Reading a nanobody interface on a KTSC domain, round by round

What is the target? It is a KTSC domain-containing protein from an unclassified Pseudomonas, and the sequence shown may be only one domain of it. The binder is a nanobody, a single antibody domain that reaches its target with three loops, CDR1, CDR2 and CDR3. Its residues are numbered sequentially along the chain, not by an antibody scheme.

Target sequence: MQRYKNLSGESGVIAFEIREGAILIEFHDQSLYLYNTEKPGTAALAQLQKLANAGQGLNSYITRHIGKNYFDKIR

Starting nanobody sequence: QVQLVESGGGVVQPGRSLRLSCAASGSISSIYSMGWYRQAPGKQRELVASISIGSGSTNYADSVKGRFTISRDNSKNTMYLQMNSLKPEDTAVYYCYAASINFKSAYSVTINYYWGQGTQVTVSS

Folding the sequences together gives this model.
């Protein structure tokens, strides 16, 4: 798991792990969510990976465009 | 592949403090979370505190908030639980745990848990 930069200082995302065709995101409440090409789909996944690396906008994008459309809740 | 060794338990009077330690060794690079569970006689095991390895973010059970502090020394691969203002209700066996991510594929992610053998904490007058 790589630390999320949290450039805004207010994001609920704390860490992530990028793999081919997937991203695993850890939130402040210590939940873990898996996103892939099936859910939320290839285009949304690419955006998640981009924003994770950028360190800003990730949680906002999830809230606005993903919602509950994760592939699996791991924790 | 991960070994956890607890220390620091004992018998103390109410209102006193103890500090538990948990040293991790082995294949520790994939550990993303560590923490403490406790189990009193006749009760279910409950989460006490946890810490995210990457971010340092912490979480506590309501029954210990403000009294217990989890911390980690990155240089020593050791996690600590500072237990202040101990109460008889805190009497339990305390287990260190570690959680690692098993990223099998884009469609399959699981968590592997590793446990210490436990250390007894007894709070009695």
């Amino acid at each position: 798991m790589q630390r999320y930069k949290n450039l805004s200082g207010e994001s609920g995302v704390i860490a992530f792990e990028i793999r081919e065709g997937a991203i695993l995101i850890e939130f402040h409440d210590q939940s873990l969510y898996l996103y892939n090409t099936e859910k939320p789909g290839t285009a949304a996944l690419a955006q998640l990976q981009k924003l994770a690396n950028a360190g800003q906008g990730l949680n906002s994008y999830i809230t606005r465009h993903i919602g509950k459309n994760y592939f699996d809740k791991i924790r | 592949q991960v070994q956890l060794v607890e220390s620091g338990g004992g018998v103390v009077q109410p209102g006193r403090s103890l500090r538990l330690s948990c040293a991790a060794s082995g294949s520790i690079s994939s550990i993303y979370s560590m923490g403490w569970y406790r189990q009193a006689p006749g009760k279910q095991r409950e989460l006490v505190a946890s810490i995210s390895i990457g971010s340092g973010s912490t979480n506590y059970a309501d029954s210990v908030k403000g009294r217990f502090t989890i911390s980690r020394d990155n240089s020593k691969n050791t996690m600590y639980l500072q237990m202040n203002s101990l109460k008889p209700e805190d009497t339990a066996v305390y287990y260190c745990y570690a959680a690692s991510i098993n990223f099998k594929s884009a469609y399959s992610v699981t968590i592997n848990y590793y446990w210490g053998q436990g250390t007894q904490v007894t709070v009695s007058s």

Where does the nanobody sit? Mostly across strands of the target, where greasy residues such as Ile14, Ala22, Leu24, Leu32, Leu34 and Phe71 lie among charged and polar ones: Glu17, Arg19, Glu26, Gln30 and Asn36. Loops add Met1, Gln2, Arg3, Thr37, Glu38, Ile74 and Arg75 at the edges. In the starting model, CDR3 covers much of the greasy surface, while CDR1 and CDR2 work around Glu26, Ile14 and Arg75.

Nothing here was measured at the bench: the structures and the outcomes alike are computed. Each round is compared with the best design so far, which changes only when a round beats it.

1. Q: Is Gly54Glu + Tyr107Leu tolerated without loss of affinity? In CDR2, Gly54 only just reaches the target's Arg3. In CDR3, Tyr107 lies against the target's Asn36 and Phe71 and hydrogen-bonds to Thr37.
A: No, a large loss of affinity is predicted, and the starting design remains the best so far. The model gives no reliable placement for the new side chains, so their contacts cannot be read. Leucine cannot make tyrosine's side-chain hydrogen bond, which may contribute, but the pair cannot be split.

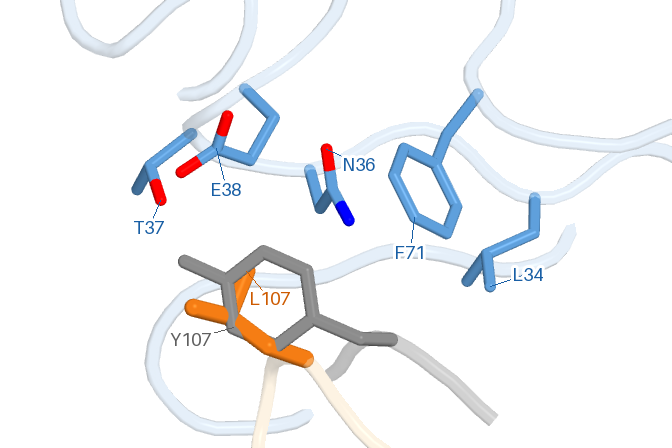
Tyr107Leu in close-up, old side chain gray, new one orange, and the target's Leu34, Asn36, Thr37, Glu38 and Phe71 blue. These views use one predicted model apiece and draw its polar contacts as dashes; the text counts only contacts that most of the models share.

2. Q: Should Phe103Val + Ser108Arg be avoided? Both sit in CDR3. Phe103 covers the target's Arg19, Ala22 and Leu24, while Ser108 just grazes Leu34.
A: Yes, predicted binding drops sharply, and the best design so far is unchanged. Again the modelled pose is too uncertain to show what replaces the old contacts. Valine is much smaller than phenylalanine and has no ring, so lost coverage is a plausible cause, though the new arginine may share the blame.

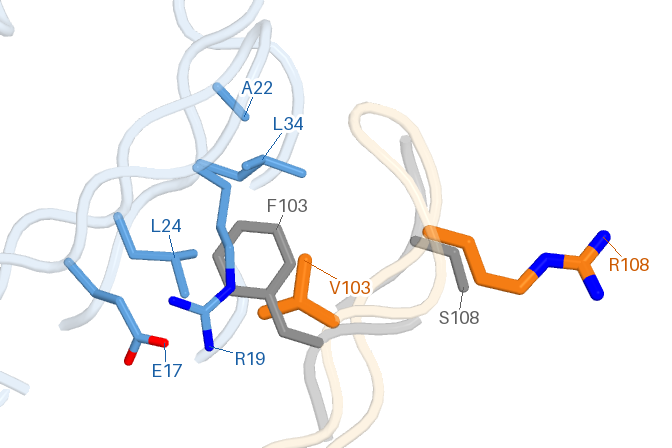
Phe103Val and Ser108Arg in close-up, with the target's Glu17, Arg19, Ala22, Leu24 and Leu34.

3. Q: Does the Ser52Trp + Ser55Leu variant still hold onto the target as well as before? Both serines are in CDR2: Ser52 hydrogen-bonds to the target's Glu26, and Ser55 rests on Ile14.
A: No, it is predicted to hold on less well, so it is not carried forward. Yet the new side chains touch more: Trp52 keeps the hydrogen bond and covers Glu26 and Gln30, and Leu55 reaches Arg3, Ile14 and Ala15. Elsewhere, the binder's Tyr32 loses its packing on Glu26 and Val109 its packing on Leu24. Perhaps the added bulk disturbs these neighbors.

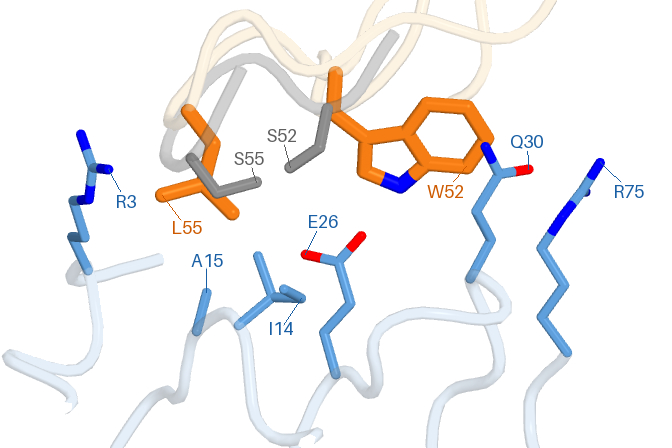
Ser52Trp and Ser55Leu in close-up, with the target's Arg3, Ile14, Ala15, Glu26, Gln30 and Arg75.

4. Q: Is Tyr32Pro + Phe103Leu tolerated without loss of affinity? Tyr32, in CDR1, packs against the target's Met1, Glu26 and Leu32 and hydrogen-bonds to Arg75. Phe103 is the CDR3 ring over Arg19, Ala22 and Leu24.
A: No, the predicted loss is large, and the best design so far stands. No dependable pose emerges for either new residue. Both substitutions remove an aromatic ring, a likely cost, but this round cannot say which one matters more.

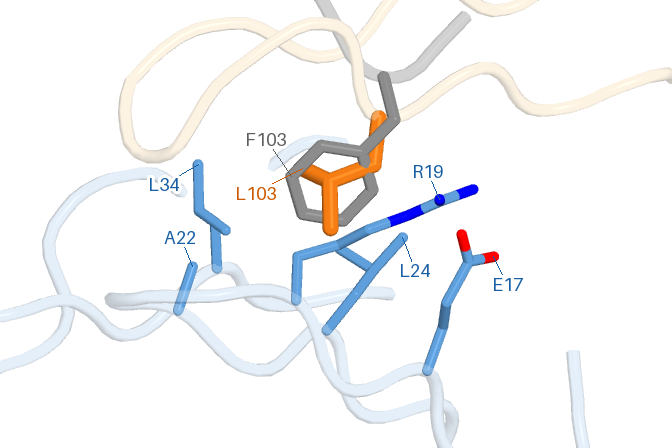
Phe103Leu, from the paired round, in close-up with the target's Glu17, Arg19, Ala22, Leu24 and Leu34.

5. Q: Should Ser55Val be avoided? This is a single substitution in CDR2, where Ser55 rests on the target's Ile14.
A: Not necessarily; it is predicted to be neutral, and the best design so far is kept. Val55 leans on Arg3 instead of Ile14. Tyr32 and Ser33 of the binder gain contacts with Gln30, while Phe103 loses Ala22 and Ile111 loses Arg75. These gains and losses may roughly cancel.

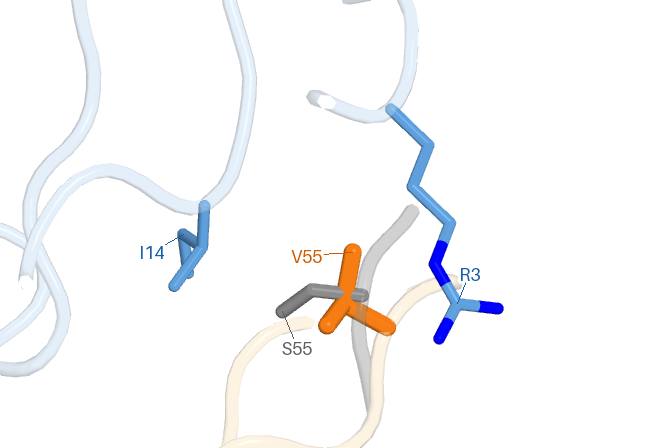
Ser55Val in close-up, with the target's Arg3 and Ile14.

6. Q: Does the Phe103Leu variant still hold onto the target as well as before? Here the substitution stands alone, replacing the ring that covers the target's Arg19, Ala22 and Leu24.
A: No, it is predicted to hold on far less well, and it is dropped. The pose is again too uncertain to read. But the round does isolate something: this substitution is enough by itself for a large predicted loss. Leucine is greasy too, so the missing aromatic ring is the likelier problem.

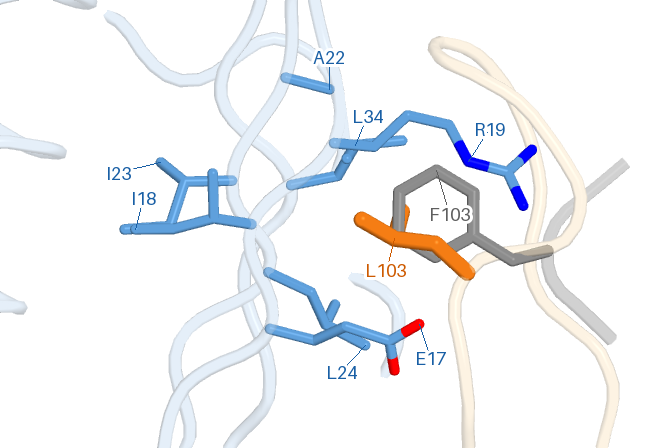
Phe103Leu alone in close-up, with the target's Glu17, Ile18, Arg19, Ala22, Ile23, Leu24 and Leu34.

7. Q: Is Ser33Leu + Phe103Trp tolerated without loss of affinity? Ser33, in CDR1, hydrogen-bonds to the target's Arg75; Phe103 covers Arg19, Ala22 and Leu24.
A: Yes, and predicted affinity even improves, so this pair becomes the best design so far. Trp103 keeps all the old contacts, extends to Glu17 and Leu34, and adds a hydrogen bond to Glu17. Leu33 gives up Arg75 and packs on Gln30. Tryptophan's larger ring, with its polar NH, probably suits this mixed greasy and charged patch, though the gain belongs to the pair.

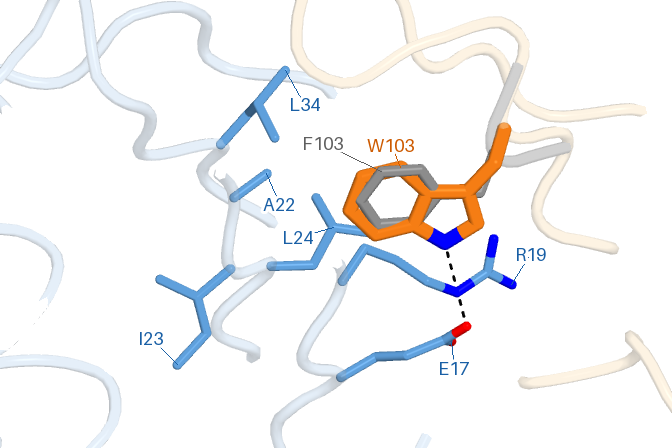
Phe103Trp in close-up, with the target's Glu17, Arg19, Ala22, Ile23, Leu24 and Leu34.

8. Q: Should Tyr97Arg + Tyr107Phe be avoided? Both are in CDR3. Tyr97 now lies only at the fringe of the target's Arg75, and Tyr107 packs on Asn36 and Phe71 and hydrogen-bonds to Thr37.
A: Not necessarily; the prediction is neutral, and the best design so far is retained. Phe107 keeps the packing but loses the hydrogen bond. Arg97 puts a positive charge near the target's own positive Arg75, which should be unfavorable, yet no net penalty appears.

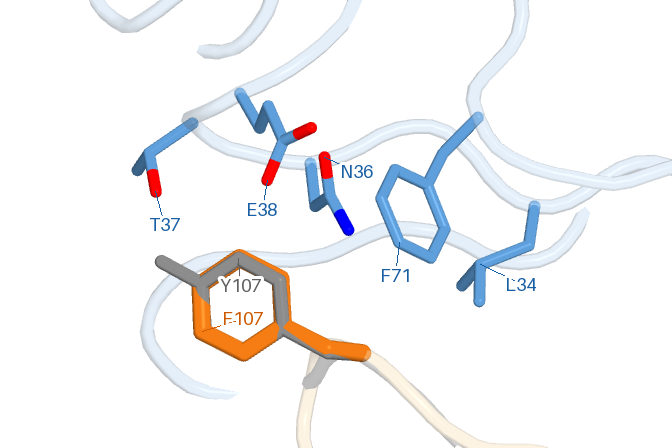
Tyr107Phe in close-up, with the target's Leu34, Asn36, Thr37, Glu38 and Phe71.

9. Q: Does the Ser52Arg + Tyr113Trp variant still hold onto the target as well as before? Ser52, in CDR2, now hydrogen-bonds to the target's Glu26 and Gln30, while Tyr113, late in CDR3, scarcely meets Arg75.
A: Yes, just as well by prediction, but no better, so the best design so far does not change. Arg52 forms a salt bridge with Glu26, and Trp113 packs on Arg75. In exchange, Leu33 and Ser50 of the binder lose their contacts with Gln30, and Ser55 moves from Ile14 to Arg3. The new charge pairing may only repay those losses.

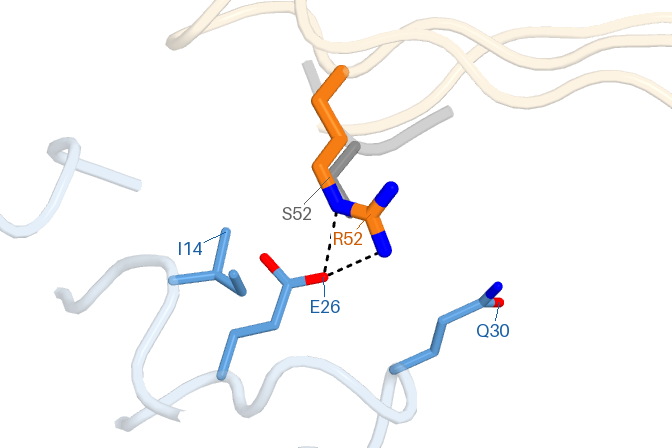
Ser52Arg in close-up, with the target's Ile14, Glu26 and Gln30.

10. Q: Is Ser52Tyr + Ala106Pro tolerated without loss of affinity? Ser52 hydrogen-bonds to the target's Glu26 and Gln30; Ala106, in CDR3, uses its backbone to hydrogen-bond to Asn36.
A: No, some affinity is predicted to be lost, and the pair is set aside. Pro106 keeps the backbone hydrogen bond, and Tyr52 packs on Glu26 and Gln30 but hydrogen-bonds only to Gln30. Around them, Tyr32 loses Glu26, and Leu33 and Ser50 lose Gln30. A large ring at 52 may crowd these neighbors, but proline's stiffness could also matter.

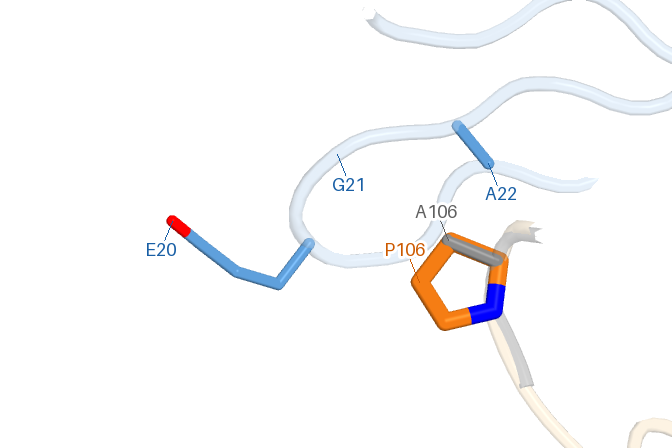
Ala106Pro in close-up, with the target's Glu20, Gly21 and Ala22.

11. Q: Should Tyr107Lys be avoided? The CDR3 tyrosine, tested alone, packs on the target's Asn36 and Phe71 and hydrogen-bonds to Thr37.
A: Not necessarily; it is predicted to be neutral, and the best design so far stays in place. Lys107 still packs on Phe71 and forms a salt bridge with Glu38, but gives up Asn36 and Thr37. Opposite charges meeting at Glu38 probably make up for what the tyrosine supplied.

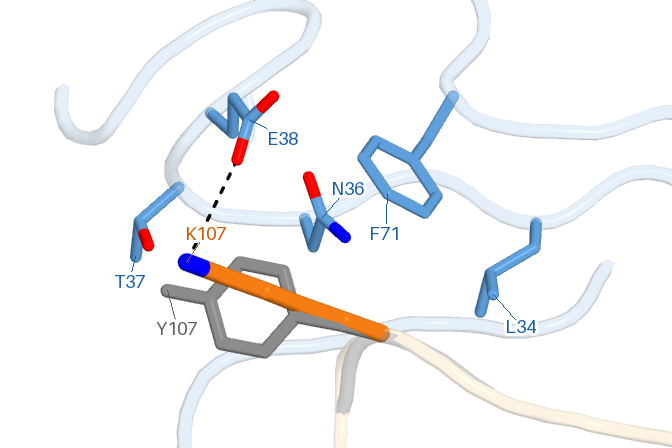
Tyr107Lys in close-up, with the target's Leu34, Asn36, Thr37, Glu38 and Phe71.

12. Q: Does the Tyr113Asp variant still hold onto the target as well as before? Tyr113 is the CDR3 residue that hardly meets the target's Arg75.
A: Yes, and even better by prediction, so it becomes the best design so far. Asp113 forms a salt bridge with Arg75. The binder's Tyr97 also gains a hydrogen bond to Arg75, and Ile101 gains packing on Leu32. With only one substitution made, the gain is its own, and the likely reason is simple: a negative charge now faces a positive one.

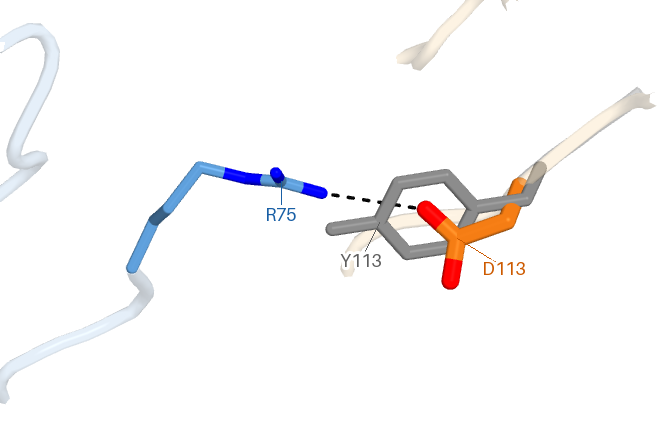
Tyr113Asp in close-up, with the target's Arg75.

13. Q: Is Gly54Ala + Ile111Val tolerated without loss of affinity? Gly54, in CDR2, skims the target's Met1 and Arg3, while Ile111, in CDR3, packs on Ile74.
A: Yes, and predicted affinity improves again, making this the best design so far. Ala54 now packs on Met1 and Gln2, and Val111 touches both Ile74 and Arg75, although Tyr32 loses Met1. Two small greasy side chains seem to fit snugly here, but the round does not show which one helps.

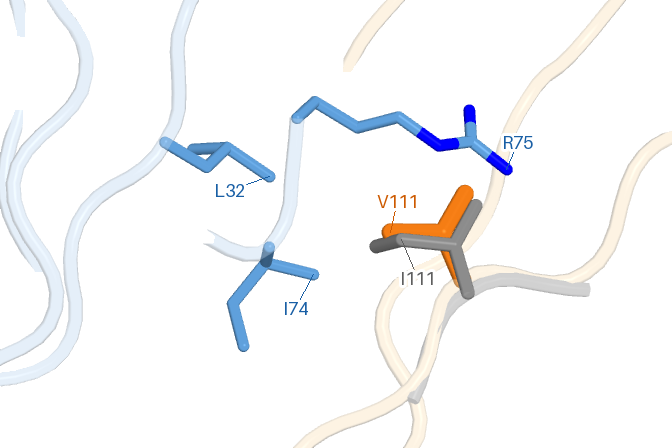
Ile111Val in close-up, with the target's Leu32, Ile74 and Arg75.

14. Q: Should Tyr32Arg + Ala54Leu be avoided? Tyr32, in CDR1, packs on the target's Glu26 and Leu32; Ala54, in CDR2, packs on Met1 and Gln2.
A: Yes, predicted binding drops sharply, and the best design so far is untouched. The direct contacts do not explain it. Arg32 forms a salt bridge with Glu26, hydrogen-bonds to the backbone of Gln30 and still packs on Leu32; Leu54 keeps its packing and adds a backbone hydrogen bond to Arg3. Nearby, Ser57 loses Ile14 and Asn59 loses its hydrogen bond to the backbone of His28, which may be only part of the story.

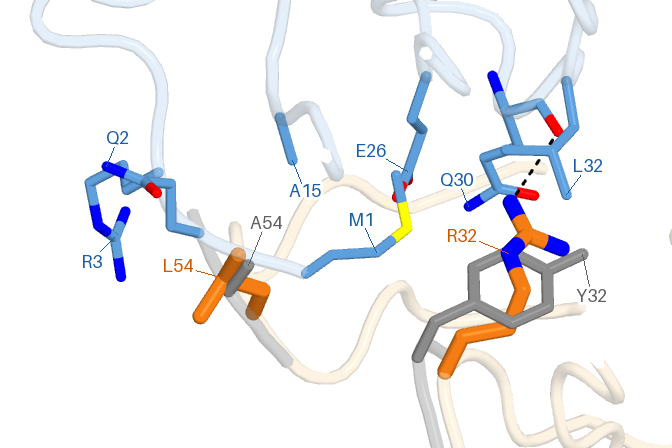
Tyr32Arg and Ala54Leu in close-up, with the target's Met1, Gln2, Arg3, Ala15, Glu26, Gln30 and Leu32.

15. Q: Does the Leu33Val variant still hold onto the target as well as before? Leu33, in CDR1, packs on the target's Gln30.
A: Yes, just as well by prediction, though with no gain to carry forward. Val33 packs on Gln30 too. Both side chains are greasy and similar in size, so the likeness is unsurprising.

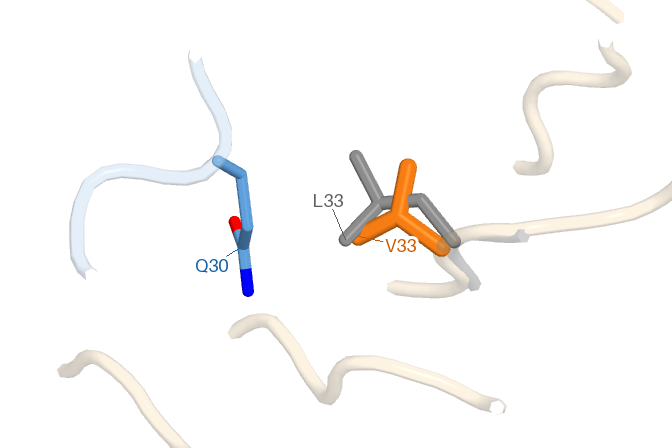
Leu33Val in close-up, with the target's Gln30.

16. Q: Is Ser108Ala tolerated without loss of affinity? Ser108, in CDR3, comes only marginally near the target's Leu34.
A: Yes, tolerated with predicted affinity unchanged, and the best design so far remains. Ala108 sits at the same marginal distance, so the serine's hydroxyl probably does little for binding.

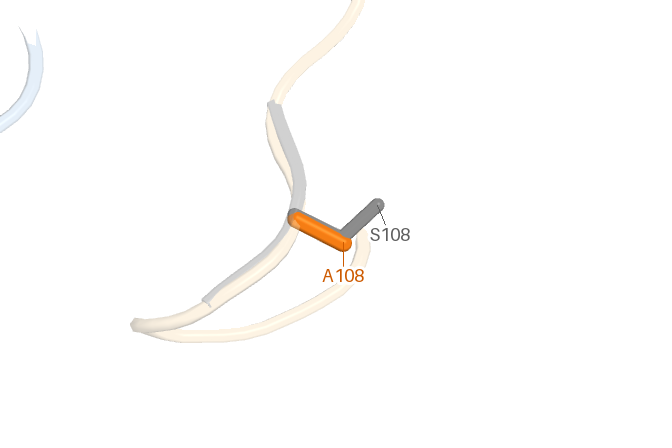
Ser108Ala in close-up, with no target residue near enough to be drawn.

Which design finishes on top? The one from round 13, carrying Ser33Leu, Gly54Ala, Phe103Trp, Ile111Val and Tyr113Asp. It is predicted to bind far better than the start, with a confidently modelled interface.

Final nanobody sequence: QVQLVESGGGVVQPGRSLRLSCAASGSISSIYLMGWYRQAPGKQRELVASISIASGSTNYADSVKGRFTISRDNSKNTMYLQMNSLKPEDTAVYYCYAASINWKSAYSVTVNDYWGQGTQVTVSS

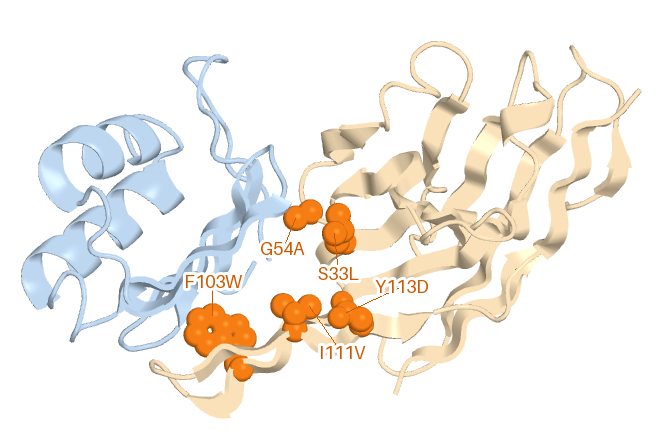
The whole final complex, target pale blue and binder pale orange, with the side chains that differ from the start as orange spheres.

So what does this target want from a binder? The predictions favor a large aromatic side chain at binder position 103, over the target's Arg19, Ala22 and Leu24. Tryptophan appears in the improved pair, while leucine alone is costly. At 113 they favor a negative charge facing the target's Arg75; aspartate earns that on its own.

Position 107 is more forgiving: lysine matches tyrosine, and phenylalanine does so within a pair, but leucine appears only in a failed pair. At 33, leucine and valine serve equally well against Gln30. At 54 and 111, small alanine and slightly trimmed valine look favorable together. Glutamate and leucine at 54 both occur in pairs with large predicted losses, so bulk there is a risk, not a proven fault.

In CDR2, small serines at 52 and 55 are a sound default. Tryptophan and tyrosine at 52 appear only in weakened pairs, arginine there brings no gain, and valine at 55 is merely neutral. Tyrosine at 32 is best kept, since both pairs that replace it fare far worse, though neither isolates it. The broader lesson is that a new contact is no guarantee: the predictions favor side chains that add one without costing their neighbors theirs.